# Refining a minibinder against a GlcG/HbpS family protein

A methionine sits on a helix of the target, its flexible, nonpolar side chain facing a pair of the binder's tyrosines. The target is a GlcG/HbpS family heme-binding protein from Eubacteriales, possibly just one domain of it, and the binder is an 87-residue miniprotein. All structures and outcomes here are in silico predictions, computed rather than measured.

Target sequence: MKIGQLTYDEKQLMIDYLVNRAGEPGKDPLVIAICDGAKELVSLTMMDGTYKMNEHLASNKAYTAALLHQTTKSWKEFMEKKGTNLAVYGDPRMTSLPGGTPVITEDDVLLGAVGVSGWSMEEDQMLASEAVEALKSAWREGERR

Starting binder: MISEEDIEALERFAEENPMYDNYLYYLIEYVRYHEEHPEEGSREEQLEALIEAAETLEALLKNSELPEEVREALERVYRRVKELLSQ

Predicted starting complex, target first:
Amino acid sequence: MKIGQLTYDEKQLMIDYLVNRAGEPGKDPLVIAICDGAKELVSLTMMDGTYKMNEHLASNKAYTAALLHQTTKSWKEFMEKKGTNLAVYGDPRMTSLPGGTPVITEDDVLLGAVGVSGWSMEEDQMLASEAVEALKSAWREGERR
Amino acid sequence: MISEEDIEALERFAEENPMYDNYLYYLIEYVRYHEEHPEEGSREEQLEALIEAAETLEALLKNSELPEEVREALERVYRRVKELLSQ
């Protein structure tokens, strides 16, 4: 798969979406990690009140989603179906915890991935995928062609 | 070192208490990974991960409302993490 880059504004759009979601009444703060198409961390946002472990989790979720070109939830489901576990893959940056979503264009260019940690795993996955969808909606409205 | 029964108890607790699920599954993944790959990674990276795991376990173990089965499983994981830190 060809790799590309997210612009600053594209990364900030997704971060703002997630920060706004975490600002809803009664919601816990988030850590938001974004990696590039080479799977290297390019943005880390730690909202006040998050824990250091959330940083590690969010980063690994983004890395794994970019590496495997799929959500970390989809990866978890695949591993459960196969009856295997993460350790057999031999990459300490990988995780099977839901909360990572890749940013892939319609013409199959990997721009990076978003990883979210701070709510439940199911909610983290929903949030990461919503942030990517928010970016894709902005593209359809003419910001990226 | 960590039994399948302990893992199942932690998984059941995480399912019933989603606010802990990221932390509990991360610990399970970490322990399984290290048992399969004890020599992998730099010493600095391994120590950082183990320190974070230990801090998380200490915080979880302060919860006085933990079911006894869960507390015992967390204590076994904590002892294993401490053993790895002291090598």

That methionine is target M53. The binder lays its second helix across the site, with Y23 and Y26 against M53 and its helical neighbors, while T56 reaches M53 from the third helix. Binder D21, N22 and Y25 gather near the target loop containing M121, and E29, Y33, E36 and H37 meet the loop running from about target L86 to L97.

Each step makes one or more changes to the parent, the best design so far, and is compared with it. Changes are always to the binder.

## Step 1: Y23→L

Replacing Y23 with leucine ranks lower than the parent. The tyrosine, in the second helix, packs against target M53 and N54 and hydrogen-bonds to N54. Leucine is still hydrophobic, but it has neither a broad ring nor a polar group. The variant cannot be placed on the target with confidence, which suggests that hydrophobicity alone is not enough here. Y23 stays.

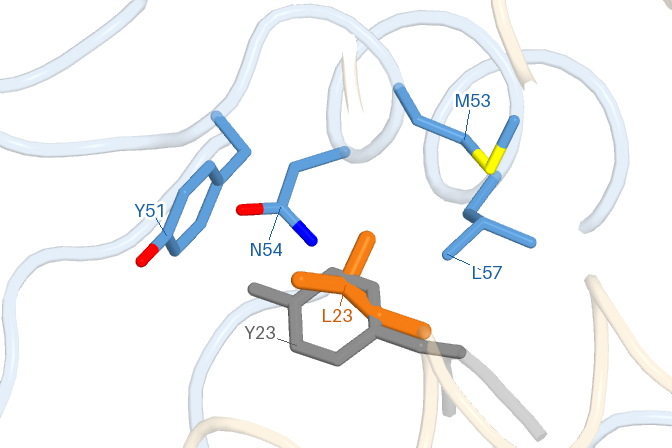
Y23→L near target Y51, M53, N54 and L57, with the old side chain in gray, the new one in orange and target residues in blue. Dashes in these pictures mark polar contacts in a single prediction; a bond that most other predictions lack is treated as absent in the text.

## Step 2: N22→M and E36→I

Together, N22→M and E36→I are computed to be unfavorable. Near the start of the second helix, N22 rests on target L57 and hydrogen-bonds to K61, D124 and the backbone of W119. At the far end, E36 lies against target A87.

No reliable pose emerges for the variant. An asparagine amide both donates and accepts hydrogen bonds, which methionine cannot reproduce, so losing N22 is a plausible cause. The changes come as a pair, however, and the blame cannot be divided. Both are dropped.

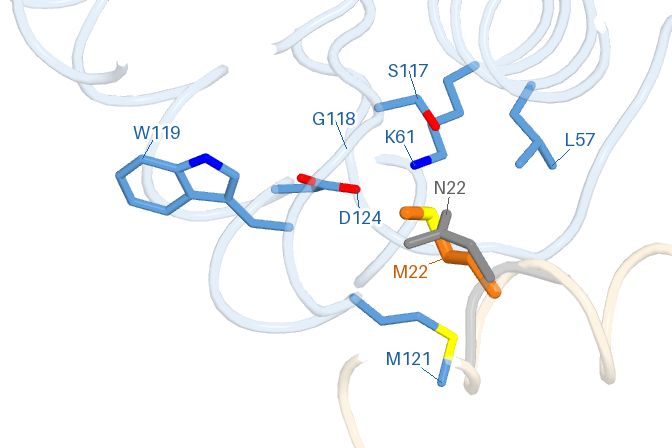
N22→M among target L57, K61, W119, M121 and D124.

## Step 3: P18→Q

With glutamine in place of P18, the modelled interface deteriorates. The proline, at the beginning of the second helix, only brushes target S120, and the variant's placement is uncertain. So light a contact does not explain the result. Proline restricts the backbone and often suits the first turn of a helix, so it may help position binder D21, N22 and Y23. The parent is kept.

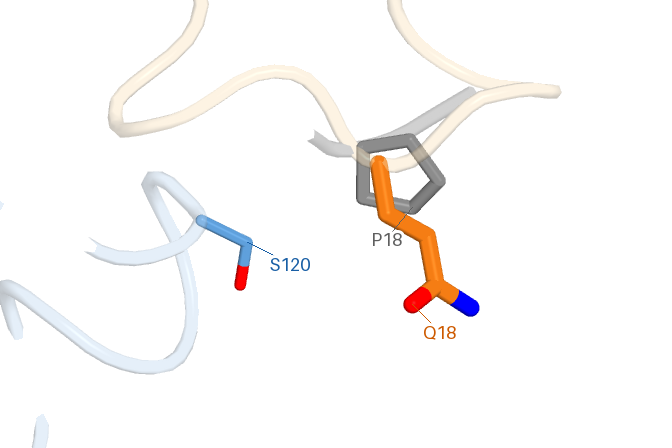
P18→Q beside target S120, with the variant overlaid on the earlier design's pose.

## Step 4: E29→D

Shortening E29 to aspartate is predicted to weaken binding. From the middle of the second helix, the glutamate packs against target L86 and L97 and hydrogen-bonds to T95 and to both the side chain and backbone of S96. Aspartate keeps the charge but is one methylene shorter. It yields no dependable pose, perhaps because its carboxylate can no longer reach those partners. The change is discarded.

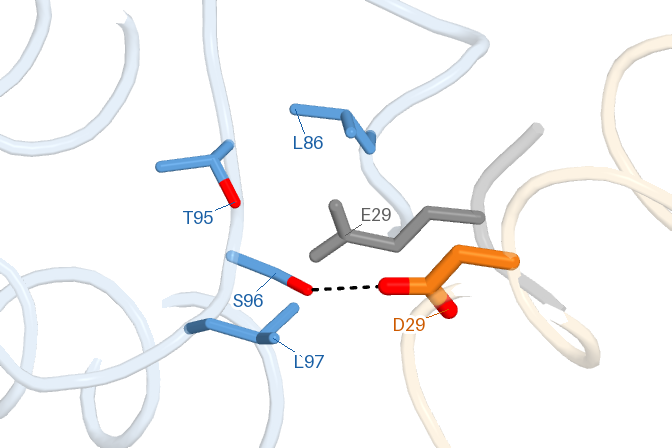
E29→D facing target L86, T95, S96 and L97.

## Step 5: E29→M

Methionine at position 29 ranks worse than the parent's glutamate. It has comparable length and could in principle suit target L86 and L97, but it has no carboxylate to offer T95 and S96. The binding mode again becomes uncertain. Taken with the aspartate result, this suggests that the position needs both reach and a good hydrogen-bond acceptor. E29 remains.

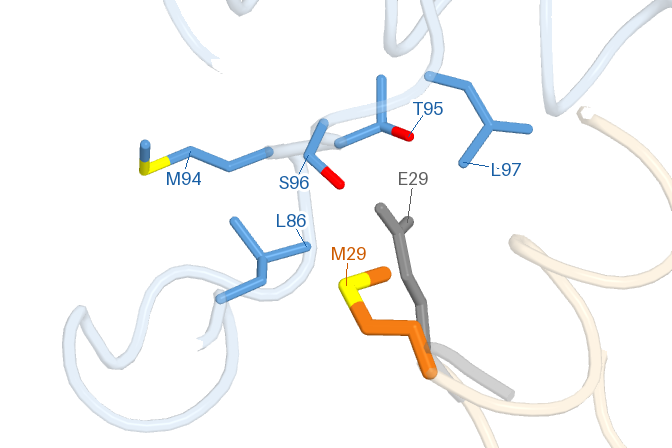
E29→M near target L86, M94, T95, S96 and L97, superimposed on the earlier design's pose.

## Step 6: E40→A

Trimming E40 to alanine ranks higher. In the loop after the second helix, the glutamate only skims target G90 and P92, and the alanine just skims G90. No new contact accounts for the gain. One possibility is relief from holding an unpartnered acid near a loop that carries its own, target D91. The A40 design becomes the parent.

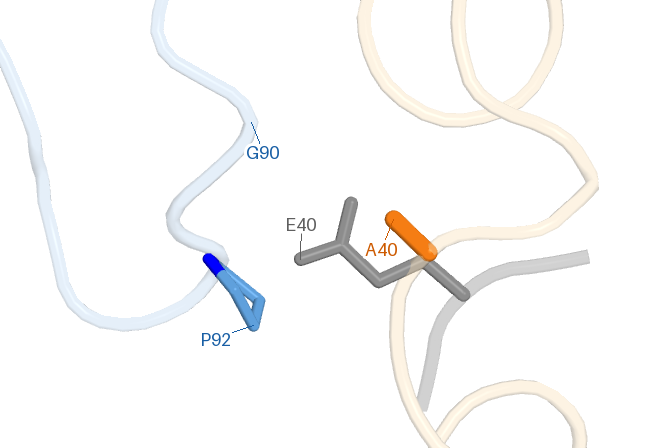
E40→A next to target G90 and P92.

## Step 7: E36→Q

Exchanging E36 for glutamine leaves the ranking essentially unchanged. The amide is about the size of the acid and lies against target A87 just as it did, while binder Y33 loses its contact with target D91. The charge at position 36 therefore seems dispensable. With no clear gain, the parent keeps E36.

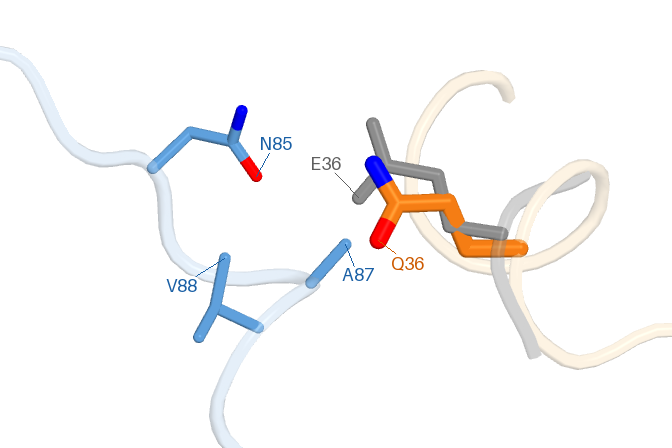
E36→Q alongside target N85, A87 and V88.

## Step 8: P18→F

Phenylalanine at position 18 is computed to be unfavorable. A large ring offers far more surface than the proline that grazes target S120, yet the variant finds no well-defined position on the target. A polar and an aromatic replacement have now each fared worse, consistent with proline's backbone geometry mattering more than its contact. P18 is retained.

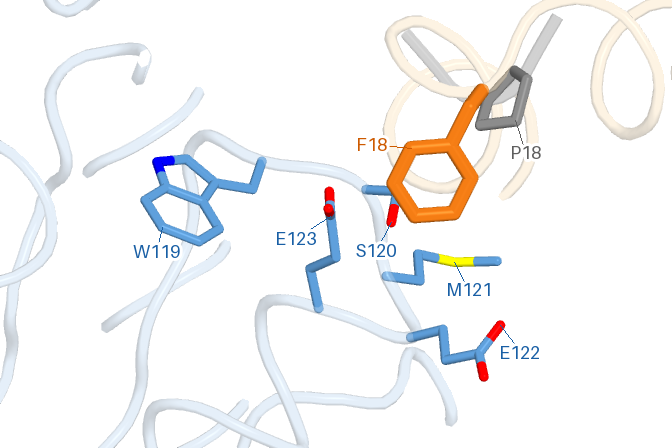
P18→F by the target segment from W119 to E123, laid onto the earlier design's pose.

## Step 9: T56→S

The change T56→S ranks below the parent. The threonine, in the third helix, packs against target M53. Serine keeps the hydroxyl but lacks the methyl group, and the resulting complex is too uncertain to read. That methyl probably helps Y23 and Y26 enclose the target's methionine, though it could also support the binder's own packing. Serine is not adopted.

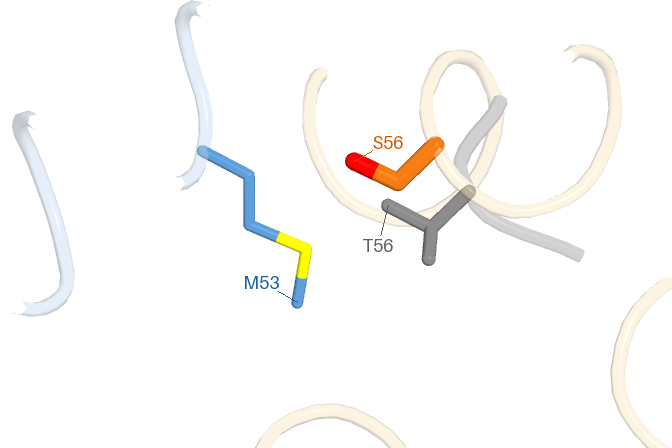
T56→S opposite target M53.

## Step 10: P18→H and E36→Y

Combining P18→H with E36→Y is predicted to weaken binding. Rings replace both the proline near target S120 and the glutamate against target A87, and no trustworthy pose results. Given the earlier outcomes at position 18, losing proline could be sufficient, so this says little about tyrosine at 36. Neither change is kept.

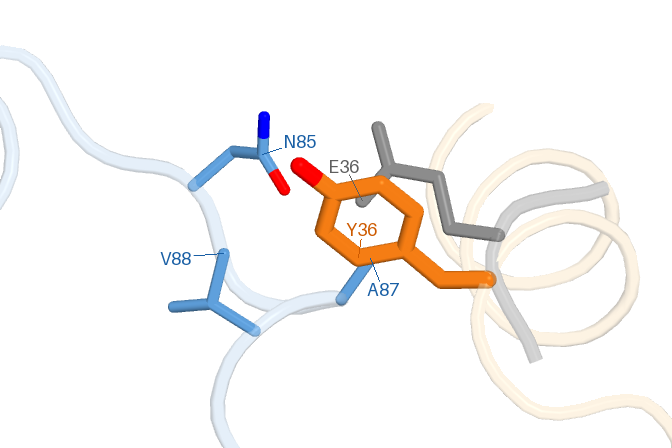
E36→Y near target N85, A87 and V88.

## Step 11: E52→D

When E52 becomes aspartate, the modelled interface improves. The glutamate, in the third helix, packs against target H56 and hydrogen-bonds to it. The shorter aspartate only grazes target K52, M53 and H56, while binder N22 picks up a contact with target M121.

The local contacts do not explain the gain, since a hydrogen bond disappears. A shorter side chain may let the binder settle a little differently. D52 is carried forward.

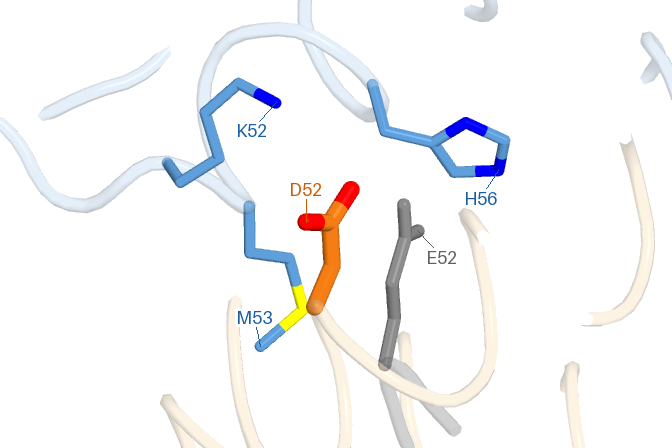
Binder E52→D facing target K52, M53 and H56.

## Step 12: E48→G

Glycine in place of E48 ranks about level with the parent. This third-helix glutamate has no consistent contact with the target, and the glycine comes only marginally within reach of target H56. Binder D52 now packs against H56 but also sits close to target E55, a like charge. These effects may offset each other, and glycine tends to cost helix stability as well. The parent stands.

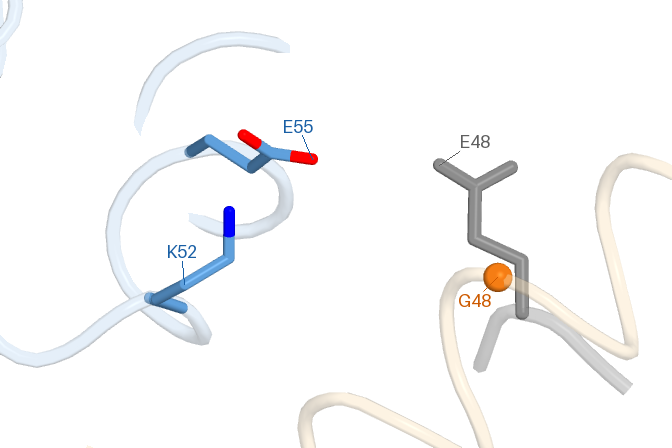
E48→G in the vicinity of target K52 and E55.

## Step 13: Y23→W

Tryptophan at position 23 ranks far worse. In the current parent, the tyrosine nestles among target Y51, M53, N54 and L57 and hydrogen-bonds to N54. Tryptophan keeps only the contact with Y51, so its bulkier ring system apparently cannot occupy the same niche. With leucine also unfavorable, the site seems matched to tyrosine's shape and hydrogen bonding. Y23 is preserved.

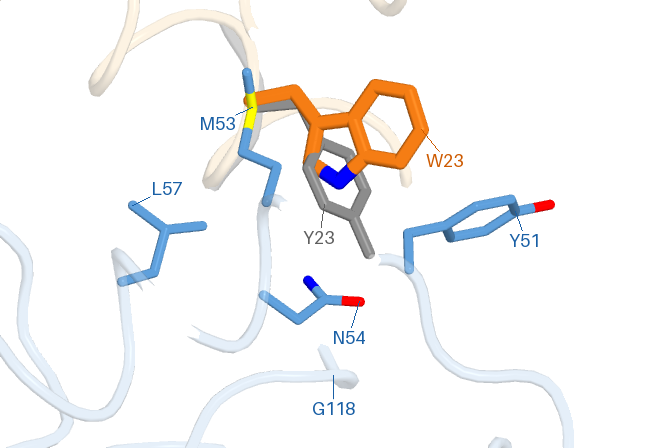
Y23→W among target Y51, M53, N54, L57 and G118.

## Step 14: A49→V

Enlarging A49 to valine is predicted to strengthen binding. The alanine, in the third helix, makes no steady contact with the target, whereas valine packs against target H56. Binder D52, a turn away, also gains packing against target K52 and H56. A histidine ring offers a flat surface for nonpolar contact, and valine's added methyl groups plausibly fill a gap beside it. V49 joins the parent.

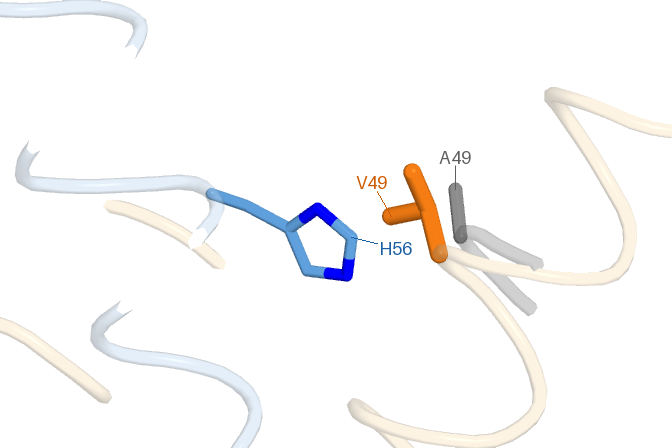
A49→V beside target H56.

## Step 15: E48→I and E55→D

The pair E48→I and E55→D ranks far lower. Both positions are in the binder's third helix. Isoleucine merely brushes target H56, as E48 does in this parent, and D55 gives up the faint contact that binder E55 makes with target K52. Elsewhere, binder Y23 loses target L57 and binder H37 loses target G90.

The local differences seem too small for so large a drop. Losses at widely separated points hint that the whole binder shifts, but neither change can be singled out. Both are rejected.

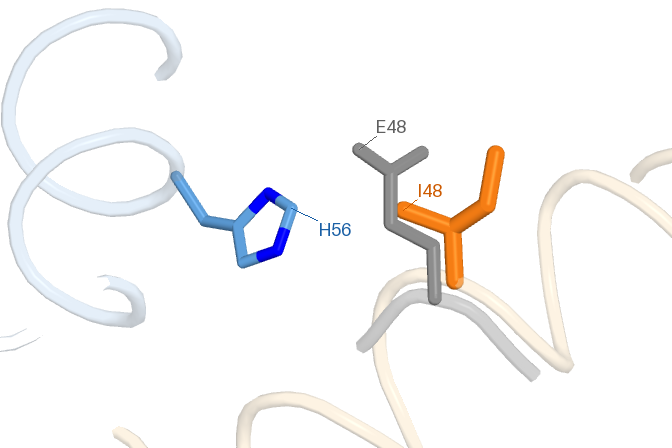
E48→I near target H56.

## Step 16: Y33→M

Swapping Y33 for methionine is computed to be favorable. The tyrosine, late in the second helix, lies across target A87, G90, D91 and P92. Methionine keeps A87, G90 and D91 and reaches L86 in place of P92. Binder A40 now packs against P92, and binder Y26 regains contact with target H56.

A slim, flexible side chain may follow this loop more closely than a rigid ring, letting neighboring residues draw in. M33 is carried forward.

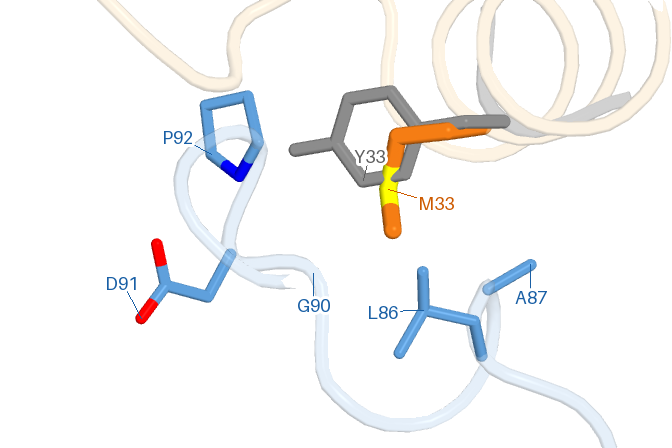
Y33→M against target L86, A87, G90, D91 and P92.

## Step 17: R32→G and N63→K

With R32→G and N63→K together, the design ranks better. Neither R32, in the second helix, nor N63, in a loop, has a steady contact with the target. Afterward, G32 lightly touches target A87 and K63 lightly touches target Y51. Such faint contacts do not explain the gain, and neither change can be credited alone. Both are kept.

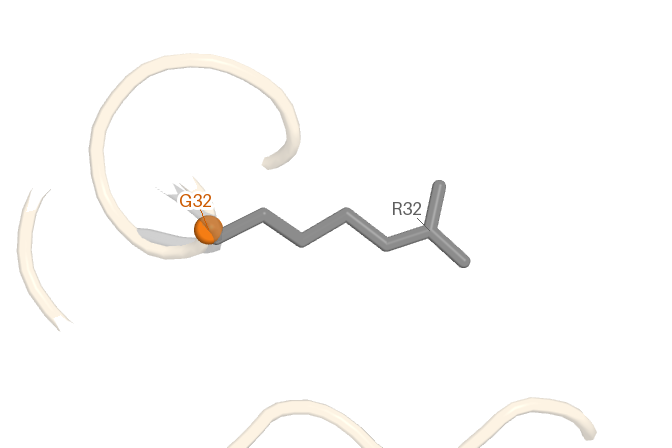
R32→G, with no target residue close enough to be drawn.

## The resulting design

The best design overall carries R32→G, Y33→M, E40→A, A49→V, E52→D and N63→K. It ranks far higher than the starting binder, and its interface is predicted with confidence.

Final binder: MISEEDIEALERFAEENPMYDNYLYYLIEYVGMHEEHPEAGSREEQLEVLIDAAETLEALLKKSELPEEVREALERVYRRVKELLSQ

In this model, binder L27 joins the packing around target M53, and binder Y26 hydrogen-bonds to target N60 rather than H56. Binder M33 covers target A87, G90, D91 and P92. Binder D52 hydrogen-bonds to target H56, although it sits near the like charge of target E55.

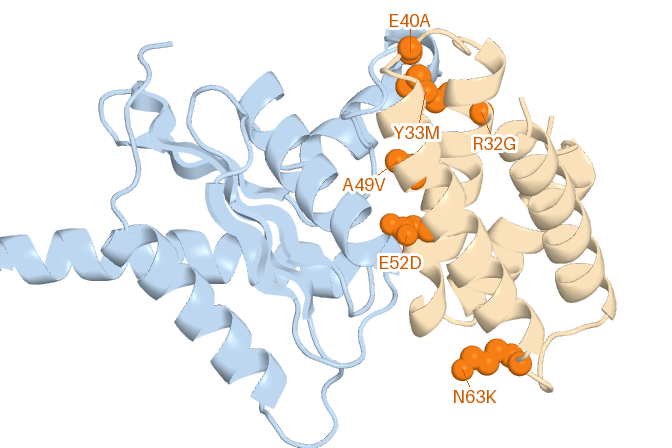
The final complex, with the target in pale blue, the binder in pale orange and the side chains that differ from the start as orange spheres.

## What this target wants from a binder

Around target M53, the predictions favor close, well-matched packing: tyrosine at binder position 23, hydrogen-bonded to target N54, and threonine at 56. Beside target H56, they favor valine over alanine at 49 and aspartate over glutamate at 52. Binder Y26 also packs here, and D21 and Y25 hold target M121, but these residues are never varied.

The target's polar groups appear to need precisely placed partners. Glutamate at binder position 29 is preferred opposite target T95 and S96. Binder N22 bonds to target K61, D124 and the W119 backbone, though its only replacement comes paired with another change. Along the target loop from A87 to P92, the predictions favor flexible methionine at 33 and small alanine at 40, and accept either glutamate or glutamine at 36.

They argue against replacing Y23 with leucine or tryptophan, shortening E29 or making it nonpolar, removing the methyl of T56, and combining isoleucine at 48 with aspartate at 55. They also disfavor giving up P18, which hardly touches the target but may set up the helix that carries most of the interface.